# Reading an antibody interface against a DUF4189 protein

The target was a DUF4189 domain-containing protein from Pseudomonadota, possibly just one domain of it, and the binder was an antibody Fv. All structures and binding changes here were computed, not measured.

Target: MTPNYNNTPPPMPQQPAGEWITRWGAIGGNAPKGILGVSTGMPTEQAAIQAALADCRSKGGGSGCKLDISYYNQCAVLVTGNKLYNTSSAATVEQAAAKSLAVCQKADVNCRVHYSACSLPEFVRP

Starting design: VH: QVQLQQSGAELVRPGASVTLSCKASGYTFTSYNMHWVKQTPVHGLEWIGTILALYDYTAYNQKFKGKAILTAGKSSSTAYMELRSLTSEDSAVYYCTGGPIKWDYWGQGTLVTVSA VL: DVVMTQTPLSLPVSLGDQASISCRSSQSSLYSNGIDLLHWYLQKPGQSPNLLIYKVSNRASGVPDRFSGSGSGTDFTLKISRVEAEDLGVYFCSQAGVDTDTFGGGTKLEIK

A model of the two together, with the target as the first chain:
Amino acid sequence: MTPNYNNTPPPMPQQPAGEWITRWGAIGGNAPKGILGVSTGMPTEQAAIQAALADCRSKGGGSGCKLDISYYNQCAVLVTGNKLYNTSSAATVEQAAAKSLAVCQKADVNCRVHYSACSLPEFVRP
Amino acid sequence: QVQLQQSGAELVRPGASVTLSCKASGYTFTSYNMHWVKQTPVHGLEWIGTILALYDYTAYNQKFKGKAILTAGKSSSTAYMELRSLTSEDSAVYYCTGGPIKWDYWGQGTLVTVSA
Amino acid sequence: DVVMTQTPLSLPVSLGDQASISCRSSQSSLYSNGIDLLHWYLQKPGQSPNLLIYKVSNRASGVPDRFSGSGSGTDFTLKISRVEAEDLGVYFCSQAGVDTDTFGGGTKLEIK
């Protein structure tokens, strides 16, 4: 479970002219081949997913590329151990990492953050 | 090598609070999960919650939210569990368990007796 | 939410008998790649639980091969091929989940 403030904007500095735009990201891959595909800063969930899977395929993941997580206005991590991995999202990398590391340690050893990124709201002026 | 040393038995009255401790040695305490488990004859073993001290991360069994509060002293390599608003249902043996590899190491247990 | 049902609650045996303990989960594990995080512990009198079997079928270090675990999904079994006196005590299963970790109610292995 991650906090979700994208139904409400975060307490960011107020700017009179402009708006905060939702940004999406995704993590996917071909786990048997060890291939990671990612995307950030995308305008829609579908765009984020397609970009992450395309990234996975461009690295040789083929038809085995699958989505692991999509997220918006948040940060996400992929944590790996020796044999297993998991993903999560949260308001910050530190929060997502803490949750995913705790979960990894239930099942595996040598747990570490392999990938992290943020797709935070983007302020856009007309 | 790895050792989890728990604090001694507690005899407490209903309504009070108690804090149990679990001192870890033989590994880097802050980098690994520490779990707390309750044991009673009626319910057997129940997971209470988990702390990952380096990140100040806690996760709780919903049954124990509000009952148990997990904290840690990072420099002392000691996990703490506060039990609040004690009732006779809280009488149990409490274990800490953790270490660098899964659920391999358990403390010796702390008996808490809540006297009505 | 997750309930672990362990049967029998008490298992009286003679030394040398075969013993079998069942553990059923109300939900399967939710960890990635479908690995079942089902573990077995033995608690001898006056001691803390000790890990016997992890991830369904892997014996912990020092555990004799007369102990074996099997199963998948929601149904799991611990077998002891020839019970010895040192095997007496209470056996617990556990399942690790994303949100919760759950233990079975225990099975007391005792002499008839």

Numbering runs sequentially along each chain, with HC and LC marking the antibody's heavy and light chains.

The starting design sat across a target helix. HC L52, Y55 and Y57 covered the stretch from target A98 to A102, while HC S31 and N33 hydrogen-bonded to target Q105. LC D101 formed a salt bridge with target K106, and CDR-L1 reached over to target L84 and Y85. This was the first lead.

## Candidate 1: HC L52F

The HC L52F variant was predicted to bind less favorably than the current lead. The CDR-H2 leucine had rested against target L101 and A102. The variant could not be placed reliably, but a rigid ring may have been too bulky there.

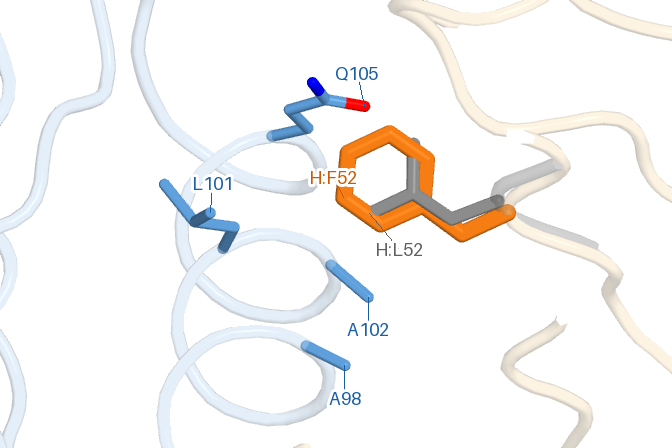
HC L52F near target L101 and A102, with the old side chain gray, the new one orange and target residues blue. In every panel, a dashed line is a polar contact in that particular model; only those that persist from model to model count as bonds in the text.

## Candidate 2: HC N33F + LC A96D

Predicted binding was diminished by HC N33F + LC A96D. HC N33 had hydrogen-bonded to the target A102 backbone, which phenylalanine's side chain cannot do, and LC A96 had only grazed target K106. With no dependable pose, neither substitution could be singled out.

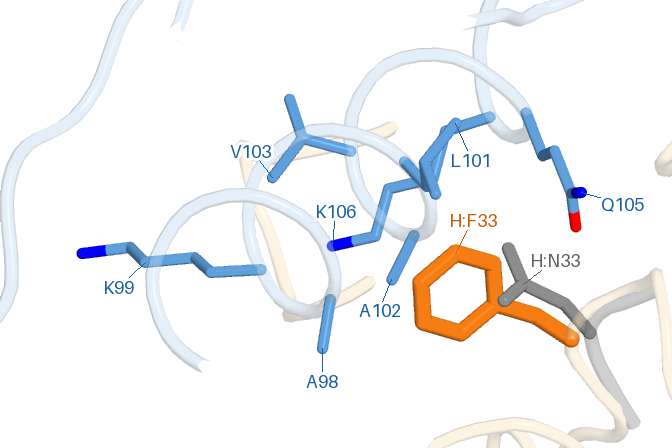
HC N33F overlaid on the earlier design's pose, near target A102 and Q105.

## Candidate 3: HC Y32N

HC Y32N versus the current lead: the predicted advantage went to the lead. This CDR-H1 tyrosine had only brushed target Q105, and the variant's placement was uncertain, so the contacts did not explain the loss.

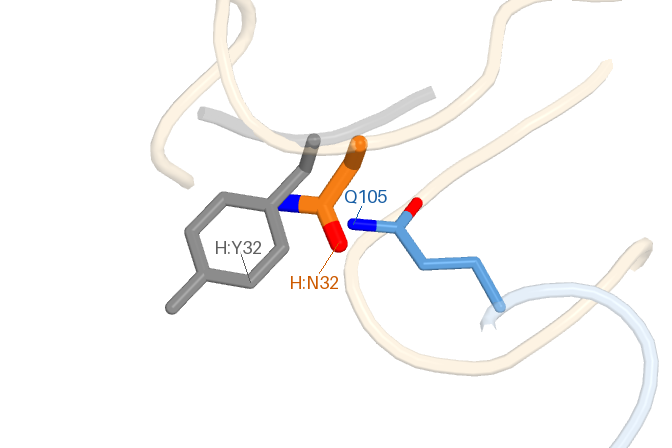
HC Y32N beside target Q105.

## Candidate 4: HC Y57A

Modelled engagement was reduced with HC Y57A. The CDR-H2 ring had lain across target A98, K99 and A102. No trustworthy pose emerged, but a methyl group probably could not cover that much helix.

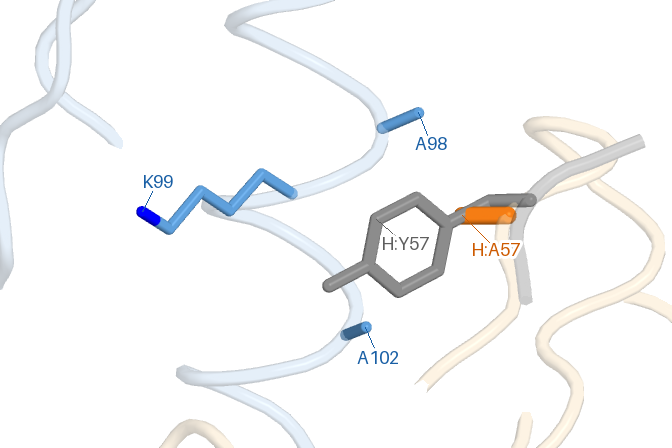
HC Y57A overlaid on the earlier design's pose, with target A98, K99 and A102.

## Candidate 5: LC Y31D + LC I35F

The LC Y31D + LC I35F variant was predicted to bind less well than the current lead. In CDR-L1, Y31 had leaned on target V103 and K106, and I35 on target L84. The new arrangement was unresolved; either a charge beside valine or extra bulk beside leucine could have hurt.

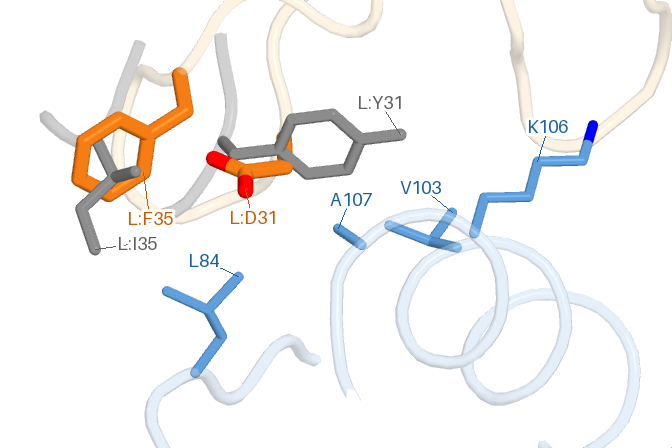
LC Y31D + LC I35F near target L84, V103 and K106.

## Candidate 6: HC Y55L + HC K102R

HC Y55L + HC K102R weakened computed binding. HC Y55 had covered target A98 and L101, whereas HC K102 had scarcely met target Q105. Losing the broad ring was a plausible cause, though the pairing and an uncertain pose left that open.

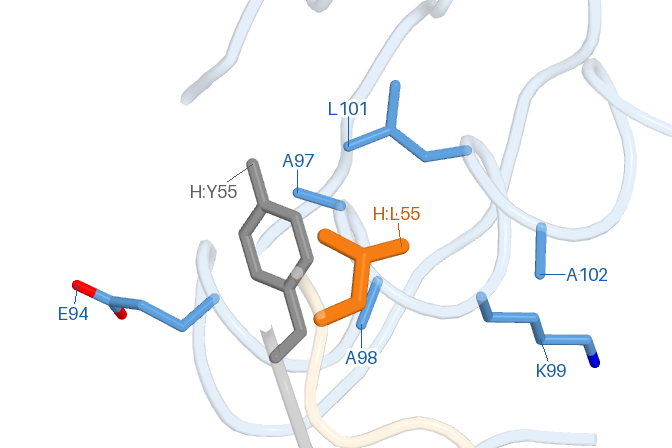
HC Y55L overlaid on the earlier design's pose, near target A98 and L101.

## Candidate 7: LC N33Q

Against the current lead, LC N33Q held a large predicted advantage and replaced it. Asparagine had touched target L84. Glutamine kept that contact, reached target Y85 and hydrogen-bonded to its backbone. The extra methylene apparently brought the amide within reach of the strand.

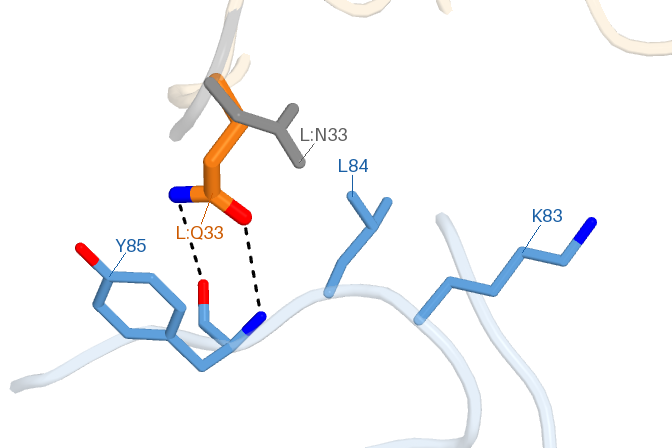
LC N33Q with target K83, L84 and Y85.

## Candidate 8: HC N33Q

Predicted engagement fell sharply with HC N33Q. This asparagine had nestled against target A102 and Q105, hydrogen-bonding to the A102 backbone. The variant had no reliable placement, but the same lengthening that suited the light chain may have crowded the helix here.

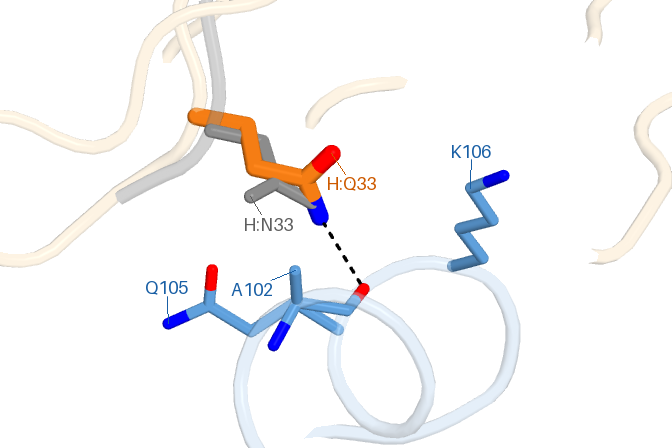
HC N33Q with target A102, Q105 and K106.

## Candidate 9: LC K55E + LC D101T

The LC K55E + LC D101T variant was predicted to bind far less favorably than the current lead. LC K55 had donated a hydrogen bond to the target A107 backbone, which glutamate cannot do, and threonine could not replace LC D101's salt bridge to target K106. Either loss might have mattered, and the pose was unresolved.

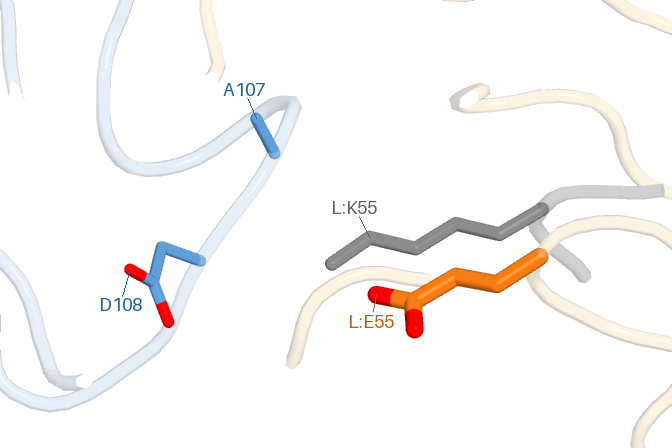
LC K55E overlaid on the earlier design's pose, with target A107 and D108.

## Candidate 10: HC K102Y + LC G97N

Computed binding was enhanced by HC K102Y + LC G97N, and both were carried forward. HC Y102 lay against target A107 as the lysine had in the lead, and LC N97 kept glycine's backbone hydrogen bond to target K106. The unchanged partners explained little, though a ring may have covered the helix end better.

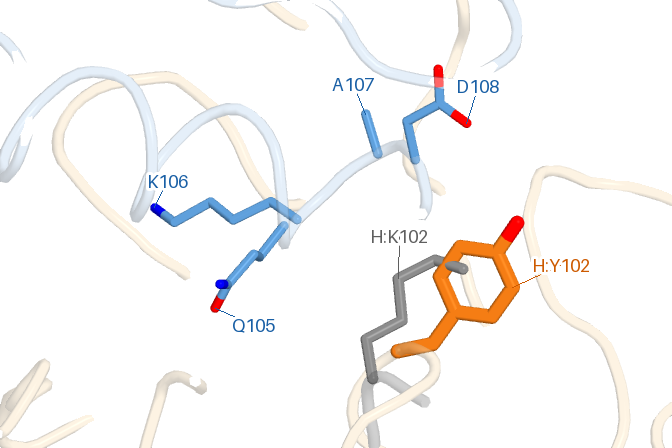
HC K102Y near target Q105, K106 and A107.

## Candidate 11: LC V98Q

LC V98Q versus the current lead was roughly a predicted tie, so valine stayed. Both side chains touched target V103 from CDR-L3, suggesting that this contact did not need a strictly nonpolar residue.

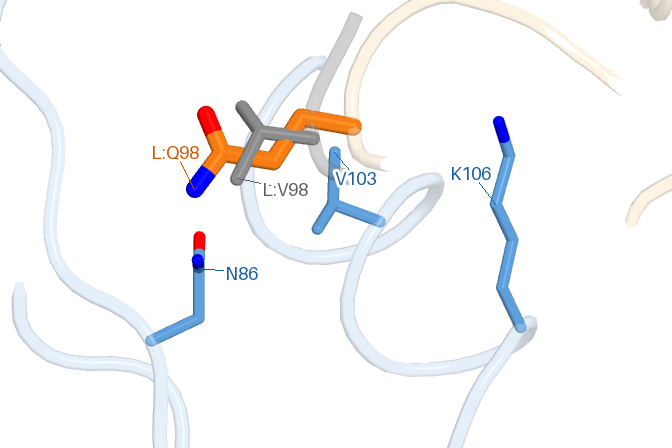
LC V98Q with target N86, V103 and K106.

## Candidate 12: HC N33K

Modelled engagement dropped steeply with HC N33K. A long, charged side chain replaced the compact amide against target A102 and Q105. No dependable pose resulted, but length was again a suspect, as was repulsion from nearby target K106.

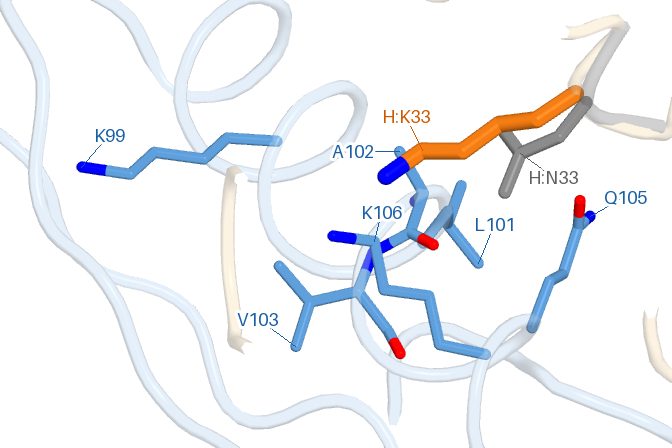
HC N33K overlaid on the earlier design's pose, near target A102, Q105 and K106.

## Candidate 13: HC N33L + LC Y31F

The HC N33L + LC Y31F variant was predicted to bind more favorably and became the current lead. HC L33 gave up the hydrogen bond to target A102 but still touched A102 and Q105, and its backbone still bonded to Q105. Leucine resembles asparagine in shape, so fit may have mattered more than polarity.

In the previous lead, LC Y31 had touched target L84, N86, V103 and A107 and hydrogen-bonded to the Y85 backbone. Without the hydroxyl, F31 settled against helix residues V103, K106 and A107. Elsewhere, HC Y55 gained target A97 and HC Y102 gained Q105 and K106, while HC L52 lost A102 and HC Y57 lost K99. Neither substitution could be credited alone.

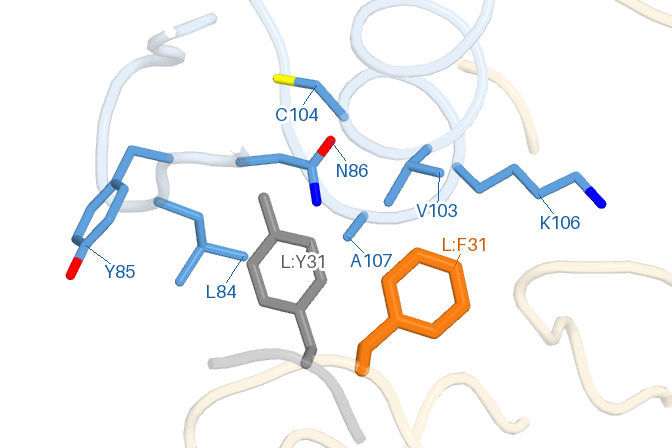
LC Y31F near target Y85, V103, K106 and A107.

## Candidate 14: HC D104A

Predicted binding was essentially unaffected by HC D104A, which was not kept. Neither residue at this CDR-H3 position made lasting contact with the target, consistent with the small effect.

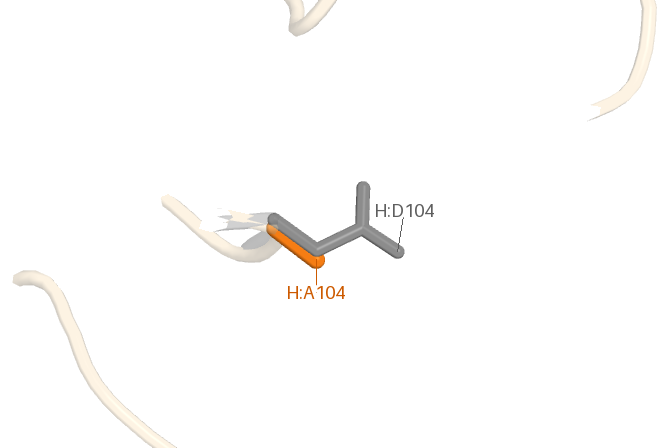
HC D104A, with no target residue close enough to draw.

## Candidate 15: HC Y55I + LC D101T

Between HC Y55I + LC D101T and the current lead, the prediction strongly favored the lead. HC Y55 had spanned target E94, A97, A98 and L101, and LC D101 had paired with target K106. The variant could not be placed with confidence; lost ring coverage, the lost charge or both could have been responsible.

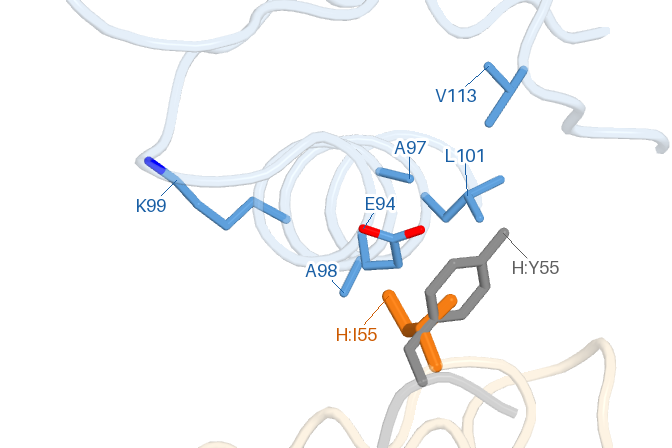
HC Y55I overlaid on the earlier design's pose, near target E94, A97, A98 and L101.

## Candidate 16: HC S31N + LC S32I

Modelled engagement with HC S31N + LC S32I was comparable to the current lead, which stayed. HC N31 kept serine's hydrogen bond to target Q105, made through the binder's backbone. LC S32 had only skimmed target Y85, and isoleucine met V103 instead, with no evident net gain.

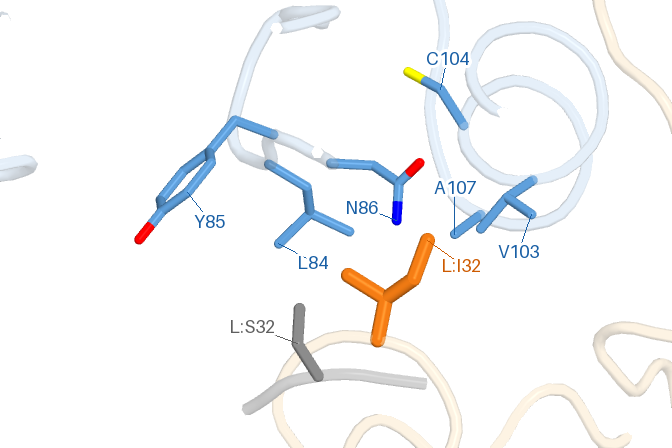
LC S32I near target Y85 and V103.

## The final design

Candidate 13 was the best overall, carrying HC N33L + HC K102Y + LC Y31F + LC N33Q + LC G97N. It had a confidently modelled interface and far better predicted binding than the start.

Final design: VH: QVQLQQSGAELVRPGASVTLSCKASGYTFTSYLMHWVKQTPVHGLEWIGTILALYDYTAYNQKFKGKAILTAGKSSSTAYMELRSLTSEDSAVYYCTGGPIYWDYWGQGTLVTVSA VL: DVVMTQTPLSLPVSLGDQASISCRSSQSSLFSQGIDLLHWYLQKPGQSPNLLIYKVSNRASGVPDRFSGSGSGTDFTLKISRVEAEDLGVYFCSQANVDTDTFGGGTKLEIK

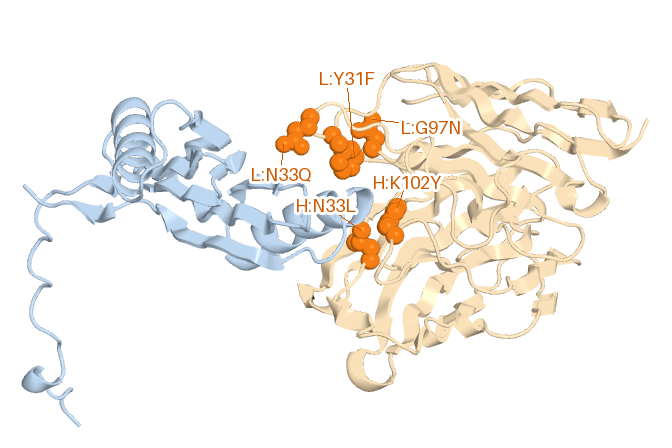
The whole final complex, with the target pale blue, the binder pale orange and side chains that differ from the start as orange spheres.

## What this target wants

The predictions favored aromatic coverage of the target helix: HC Y55 and Y57 along E94 to A102, and LC F31, HC Y102 and HC W103 around V103 to A107. At HC 33, they favored a compact side chain, leucine or asparagine, over glutamine or lysine.

The favored designs also kept an acid at LC 101 for target K106 and a lysine at LC 55 for the A107 backbone, although these were only changed alongside other positions. Glutamine at LC 33 gave the clearest single gain. In the final model it lay against target L84 beside LC I35, though its hydrogen bond to Y85 was no longer evident.

Changes at HC 31, HC 104, LC 32 and LC 98 made little predicted difference. The predictions argued against enlarging HC L52, shrinking HC Y32 or Y57, and combinations that removed the ring at HC 55 or LC 31 or the salt bridge to target K106.